Nanobody substitutions against a Legionellaceae thioredoxin domain-containing protein

The site on this thioredoxin domain-containing protein from Legionellaceae posed a mixed chemical problem: its loops and helices placed hydrophobic side chains beside polar and acidic groups, so a binder had to bury the former without leaving the latter unpaired. All structures and binding changes described here were predicted by computation, not observed in experiments.

Target sequence: MRARIFLGFALAFIIFAADAKESQWLTTMIAEHELSAKQRFVQVSNKNGKSFFSTHGFILFYGSLCPHCKRFAPILKGWANRNKAEVLALSLDNQPLPEFPNFLPATTEWINAAFGSNAINYPALFLVNHKTKALYPVGFGSMTESELHNRMESLIAKVKKYENKGRM

Starting nanobody and initial lead: EVQLVESGGGVVQPGGSLRLSCAASGFTFSYLIMYWYRQAAGIERELIASINAGGQTDYVDSVKGRFTISRDNSENTMYLQMNSLRAEDTGLYYCAAIYLGGPSTNQYWGQGTLVTVSS

Backbone model:
Amino acid sequence: MRARIFLGFALAFIIFAADAKESQWLTTMIAEHELSAKQRFVQVSNKNGKSFFSTHGFILFYGSLCPHCKRFAPILKGWANRNKAEVLALSLDNQPLPEFPNFLPATTEWINAAFGSNAINYPALFLVNHKTKALYPVGFGSMTESELHNRMESLIAKVKKYENKGRM
Amino acid sequence: EVQLVESGGGVVQPGGSLRLSCAASGFTFSYLIMYWYRQAAGIERELIASINAGGQTDYVDSVKGRFTISRDNSENTMYLQMNSLRAEDTGLYYCAAIYLGGPSTNQYWGQGTLVTVSS
């Protein structure tokens, strides 16, 4: 596996965000995914937090002018903070949302990984396993806090069962 | 009443060039994020290039350095300049867009234009 030594530029993004430390391994994972279409990549170290979200995080695809994205962003930010979950916001228009000032561009490789041949619909929220790179759709469009909560309860249970056979 | 229409596909020899166009109507063009997809026979459709509302571009590795996406806001048209074409570039090329200015965030599609690279 070859990661570019110059990925030290990813560390520069950490300086500008209150949550930059918590999103560091998601940022590294996305950069390595884009660099190695046929390669595995090296994980960053785990952070203290809830057990599930020490190995999983969120990827949000958004557009800065999108009304549904503006409505959903504070809901996701609040839920993620309460659950110690990292959120990496991928901008379709290279502009921030107030809740996610430290965004990255939504690259063609990442869009292909998330949507494949399916239509892009946003905001789009995915759960990612940083070790396996598996993406699990959480939802599309704006969700209320209770809708997000219910979907995450169900999804976490299904993902745990799928990823860790024999554990109930 | 919104529409995306591709043109410019055809038959070309390996190493040749083609320029695809995608005309957009019914949109405020500066709010479009626009994409080129391609689909080879028996393979799932693949996003190959994007250009966002601010003009930033991105490409999959297989086309970097050979293909150039661009947009002309005065003509409401996106382009794909394809150079150094290879047999593996053969396929149906789709224009797609996401419109940031509407109440819906659905992706819009053209009907596709065929590119054949053969000797």
């Amino acid at each position: 596996m070859r990661a570019r030594i110059f990925l030290g530029f990813a560390l520069a993004f950490i300086i500008f965000a209150a949550d930059a430390k918590e999103s560091q391994w998601l940022t590294t994972m996305i950069a390595e995914h884009e660099l190695s279409a046929k390669q595995r990549f090296v994980q960053v170290s785990n952070k203290n937090g809830k057990s599930f979200f020490s190995t999983h995080g969120f990827i949000l695809f958004y557009g800065s002018l999108c009304p549904h994205c503006k409505r959903f962003a504070p809901i996701l930010k609040g839920w993620a903070n309460r659950n110690k979950a990292e959120v990496l916001a991928l901008s379709l228009d290279n502009q921030p949302l107030p809740e996610f000032p430290n965004f990255l561009p939504a690259t063609t490789e990442w869009i292909n990984a998330a949507f494949g041949s399916n239509a892009i619909n946003y905001p789009a929220l995915f759960l990612v396993n940083h070790k396996t790179k598996a993406l699990y759709p959480v939802g599309f469009g704006s969700m209320t806090e209770s809708e997000l909560h219910n979907r995450m309860e169900s999804l976490i249970a299904k993902v745990k069962k799928y990823e860790n056979k024999g554990r109930m | 009443e919104v529409q995306l229409v591709e043109s410019g596909g055809g038959v070309v020899q390996p190493g040749g060039s083609l320029r695809l166009s995608c005309a957009a109507s019914g949109f405020t063009f500066s709010y479009l994020i626009m994409y080129w997809y391609r689909q080879a026979a028996g393979i799932e459709r693949e996003l190959i290039a994007s250009i966002n509302a601010g003009g930033q571009t991105d490409y999959v590795d297989s086309v970097k350095g050979r293909f150039t996406i661009s947009r002309d806001n005065s003509e409401n048209t996106m382009y794909l300049q394809m150079n150094s074409l290879r047999a593996e570039d053969t396929g149906l090329y789709y224009c797609a867009a996401i419109y940031l200015g509407g109440p819906s965030t659905n992706q819009y599609w053209g009907q596709g234009t065929l590119v054949t690279v053969s000797s």

Numbering ran sequentially along each chain, with no antibody scheme, and all substitutions were in the binder.

1. Y31W with I98W was predicted to be strongly deleterious. In CDR1, Y31 had only grazed target L65, while I98 in CDR3 had rested against target I120 and Y122. The candidate had no reliable pose, perhaps because tryptophan was too bulky at position 98.

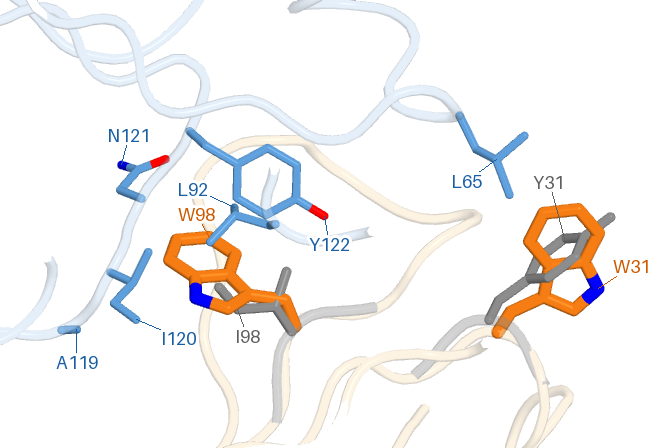
Y31W and I98W overlaid on the earlier pose near target L65, I120 and Y122, with old side chains gray, new ones orange and target residues blue. Each close-up shows one of several predicted models, with close polar atoms joined by dashes; the text goes by what most predictions agree on, which may be fewer bonds.

2. With Y35T and N52H, predicted affinity fell sharply. Y35 in CDR1 had covered target I120, and N52 in CDR2 had skimmed target L92, D93 and N94. No convincing complex emerged. Threonine may have been too short to reach I120, though its effect was not isolated.

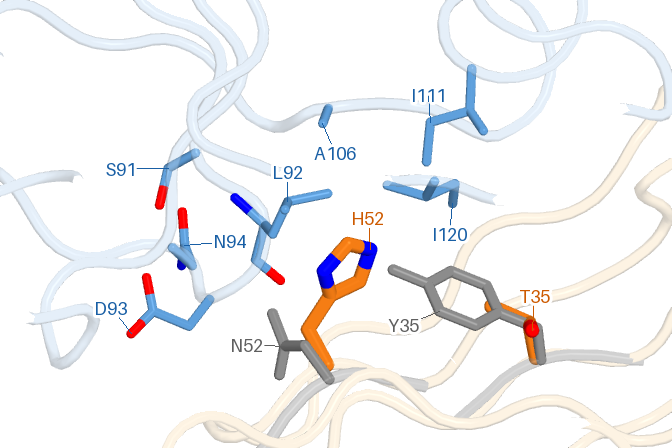
Y35T and N52H overlaid on the earlier pose near target L92, D93, N94 and I120.

3. A53T with G101A was predicted to bind far better, and this candidate became the current lead. Neither position, in CDR2 and CDR3 respectively, touched the target consistently before or after. Elsewhere, binder I98 gained packing against target L92, and the backbones of binder S104 and T105 gained hydrogen bonds to target Y122. Replacing a flexible glycine may have steadied CDR3, but neither substitution could be credited alone.

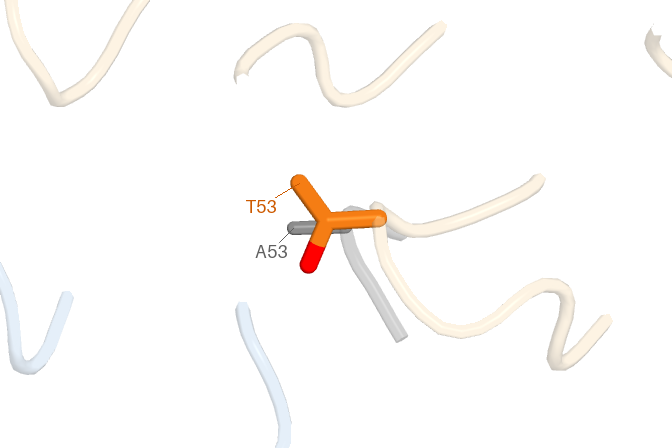
A53T, with no target residue close enough to be drawn.

4. Y99F and L100K, both in CDR3, made predicted binding much weaker. Y99 had lightly touched target Y122, while L100 had nestled against target G63, D93 and Y122. The binder could no longer be placed reliably. Burying a lysine may have cost more than the acidic D93 could repay.

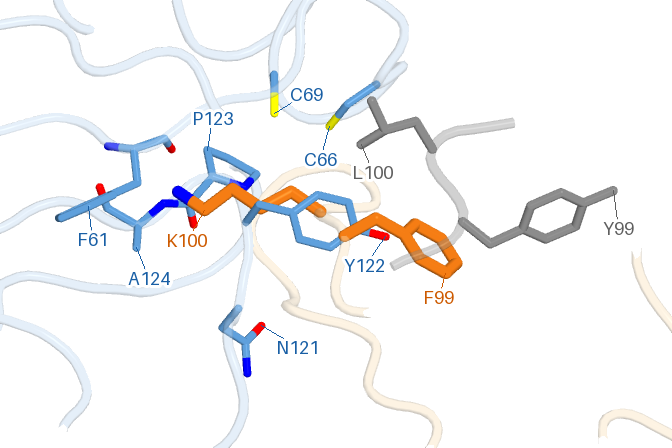
Y99F and L100K overlaid on the earlier pose near target C66, N121 and Y122.

5. Y31K with L100I was predicted to be beneficial, and both were carried into the current lead. Position 31 made no lasting contact with either side chain. I100 kept the packing against target G63 and D93, exchanged target Y122 for L65, and formed a backbone-to-backbone hydrogen bond with target C66. Binder V60 and D61 gained contacts with target E109, although binder I98 lost target L92, binder T105 lost target H68, and the backbone of binder S104 lost its bond to Y122. The β-branched isoleucine plausibly helped align the backbone with C66, but it was never tested alone.

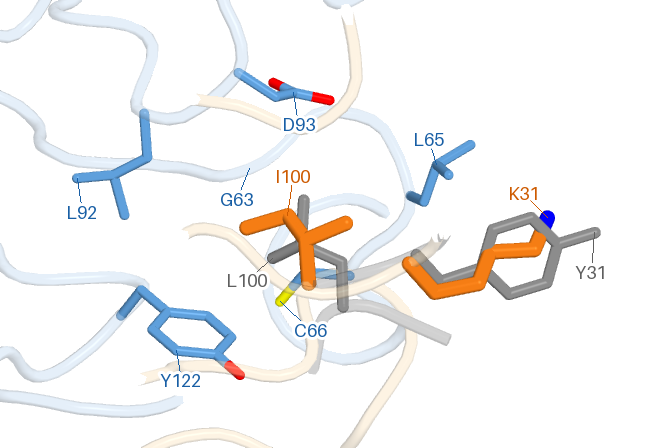
Y31K and L100I, with target G63, L65, C66, D93 and Y122.

6. The candidate carrying A101K and G102M was far inferior by the score. These small CDR3 residues had sat at the fringe of the site, A101 by target L65 and P67, and G102 by target C66, P67 and Y122. No dependable pose remained, suggesting that long side chains crowded or reshaped the loop.

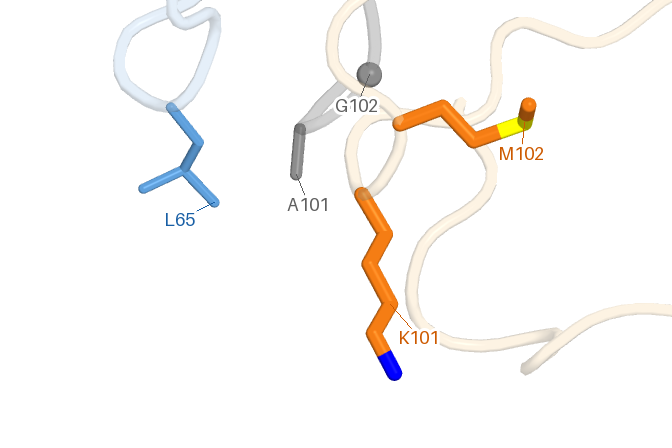
A101K and G102M overlaid on the earlier pose near target L65.

7. I33N with I100P was predicted to bind far worse. I33 in CDR1 had leaned on target L92 and D93, and I100 had supplied both packing and the backbone bond to target C66. The resulting pose was uncertain. Asparagine offered less hydrophobic surface and proline lacked a backbone NH, so either could have been responsible.

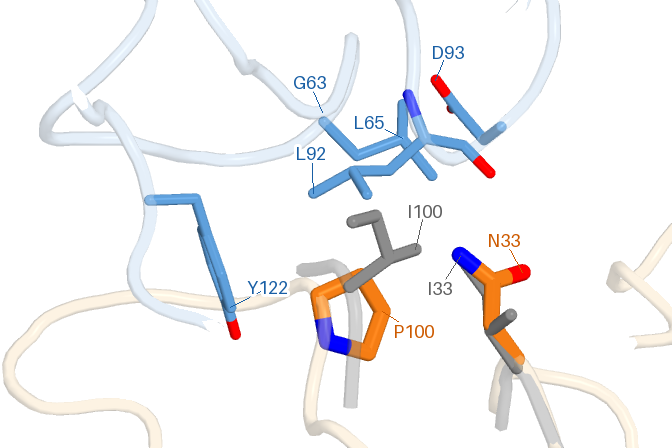
I33N and I100P overlaid on the earlier pose near target G63, L65, L92 and D93.

8. After I100F and Q107W, predicted affinity fell steeply. I100 had fitted against target G63, L65 and D93, while Q107 in CDR3 had lain along target A119 and I120, hydrogen bonding to the latter's backbone. No binding mode could be trusted; the aromatic rings may have been too large for these spaces.

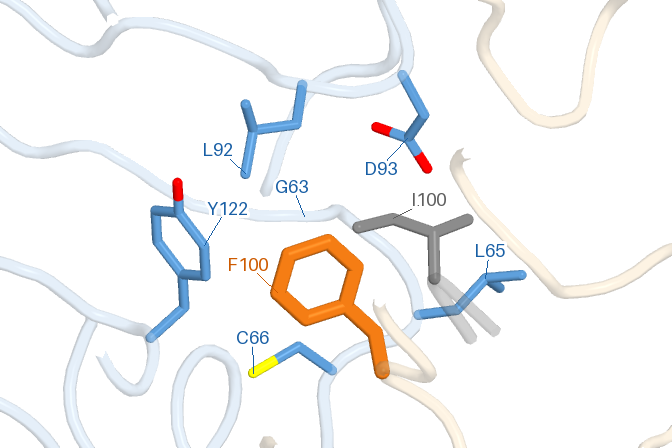
I100F, with target G63, L65, C66 and D93.

9. D58Q and T105L together were predicted to be highly deleterious. D58 in CDR2 had contacted target T107 and T108, hydrogen bonding to both the backbone and side chain of T108. Binder T105 had merely brushed target I120, N121 and Y122. The complex was left ill-defined, possibly because an amide could not replace the carboxylate's paired acceptor oxygens.

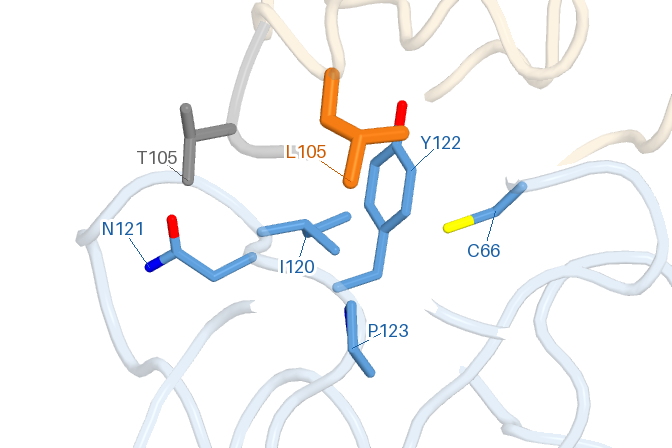
T105L overlaid on the earlier pose near target I120, N121 and Y122.

10. For I98V with I100S, predicted binding was much weaker. V98 scarcely reached target Y122, where isoleucine had packed. S100 kept only glancing contacts and lost the backbone bond to target C66. Binder A101 gained packing against target L65, apparently too little to offset the lost hydrophobic surface.

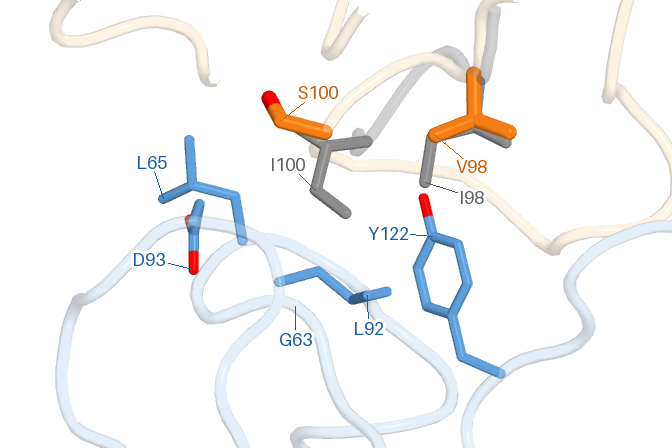
I98V and I100S, with target G63, L65, D93 and Y122.

11. I100P paired with T105K was markedly inferior by the score. The pose shifted: P100 left the patch around target C66, lay against target I111 and made a backbone hydrogen bond to target N112. K105 lost the threonine's light contacts, and binder Y35 and E44 parted from target I120 and S117, respectively. The new contacts seemed a poor exchange for the old.

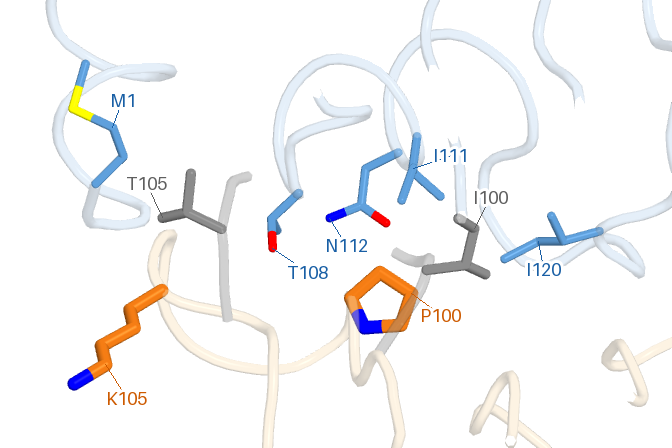
I100P and T105K near target T108, I111 and N112, with the old binder overlaid on the new pose.

12. Y35F with D58H was predicted to bind much worse. The original residues had engaged target I120 and T107–T108, respectively, and no credible pose survived their replacement. Phenylalanine kept the ring, so the carboxylate's hydrogen bonds seemed the likelier loss, though the tyrosine hydroxyl might also have mattered.

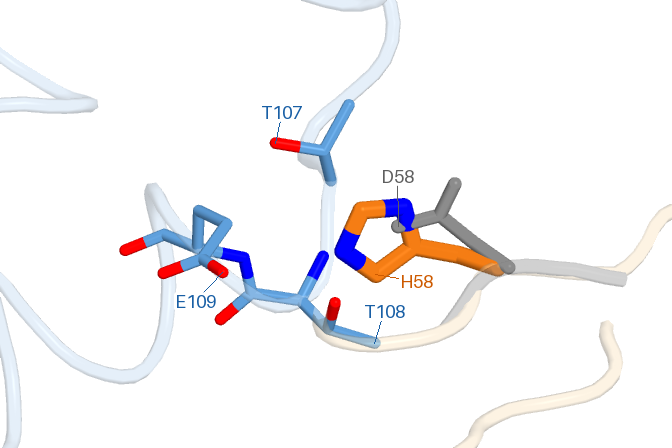
D58H overlaid on the earlier pose near target T107, T108 and E109.

13. I33F and Q107M brought a large fall in predicted affinity. The candidate could not be positioned with confidence. Phenylalanine may have crowded target L92 and D93, where isoleucine had fitted, and methionine lacked the amide that had bonded to the backbone of target I120.

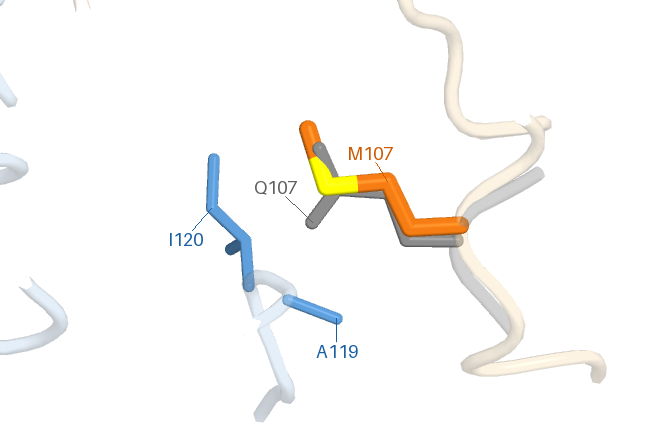
Q107M, with target A119 and I120.

14. Combining Y99L with Q107W was predicted to be severely deleterious. Y99 had bonded through its backbone to target Y122, and Q107 through its side chain to target I120. No clear pose was found. Leucine could in principle have kept a backbone bond, which cast more suspicion on the tryptophan, shared with candidate 8.

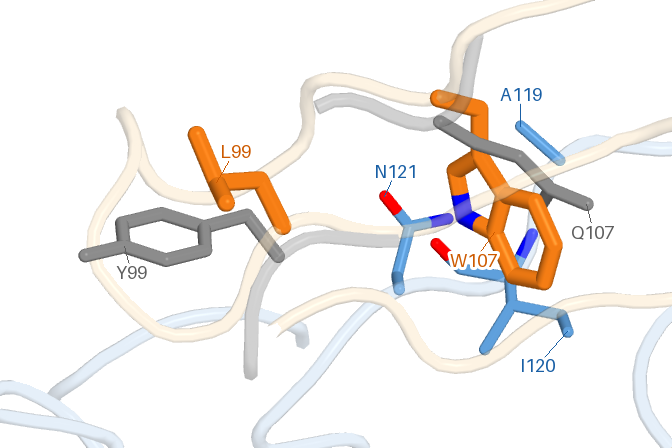
Y99L and Q107W overlaid on the earlier pose near target A119, I120 and N121.

15. D58G with P103S left predicted binding far weaker. G58 gave up the hydrogen bonds to target T108 and hardly touched it. In CDR3, S103 lost proline's backbone bond to target Y122 and only grazed target H68. Binder V60 and D61 also lost contacts with target E109, suggesting that the stretch following position 58 had loosened.

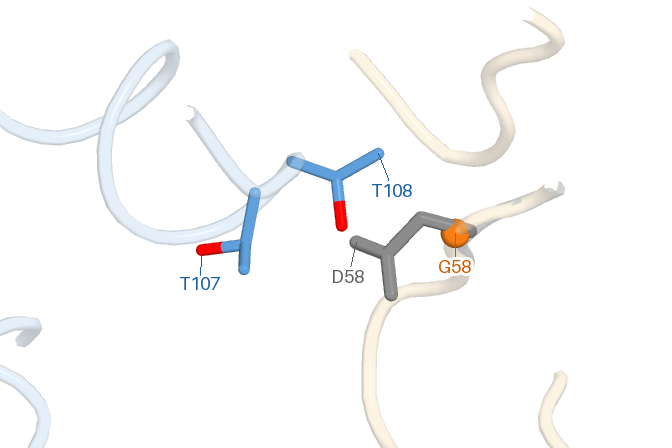
D58G, with target T107 and T108.

16. With A101L and G102W, the nanobody was predicted to bind far worse. Light contacts around target L65 and P67 gave way to an unresolved pose. Those contacts were too slight to explain the result; as in candidate 6, the loop may have needed small residues to hold its shape.

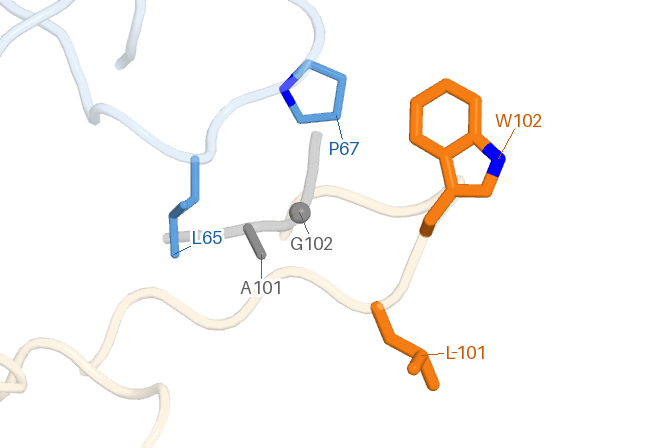
A101L and G102W overlaid on the earlier pose near target L65 and P67.

The best design overall was candidate 5, carrying Y31K, A53T, L100I and G101A. It was predicted to bind far better than the start, with a confidently modelled interface.

Final sequence: EVQLVESGGGVVQPGGSLRLSCAASGFTFSKLIMYWYRQAAGIERELIASINTGGQTDYVDSVKGRFTISRDNSENTMYLQMNSLRAEDTGLYYCAAIYIAGPSTNQYWGQGTLVTVSS

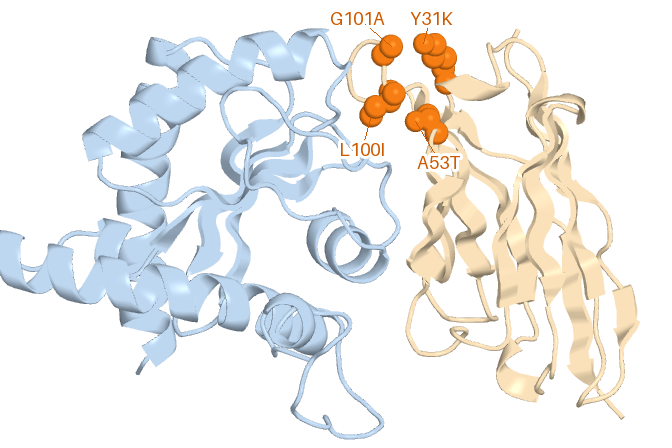
The whole final complex, with the target pale blue, the binder pale orange and side chains that differ from the start as orange spheres.

The predictions favored a binder with closely fitted hydrophobic side chains: isoleucine at 100 against target G63, L65 and D93, with its backbone paired to target C66; isoleucine at 98 against target Y122; isoleucine at 33 against target L92 and D93; and tyrosine at 35 against target I120. They also favored polar anchors, with aspartate at 58 for target T108 and glutamine at 107 for the backbone of target I120. Binder Y99, P103 and S104 added hydrogen bonds to Y122, and unvaried framework residues, including E44, L47 and W109, widened the interface.

Because substitutions came in pairs, each preference remained an inference. The patterns to avoid were extra bulk at binder positions 98, 101 and 102, polar or aromatic replacements at 33, polar, charged, aromatic or proline residues at 100, and removal of the hydrogen-bonding groups at 58 and 107.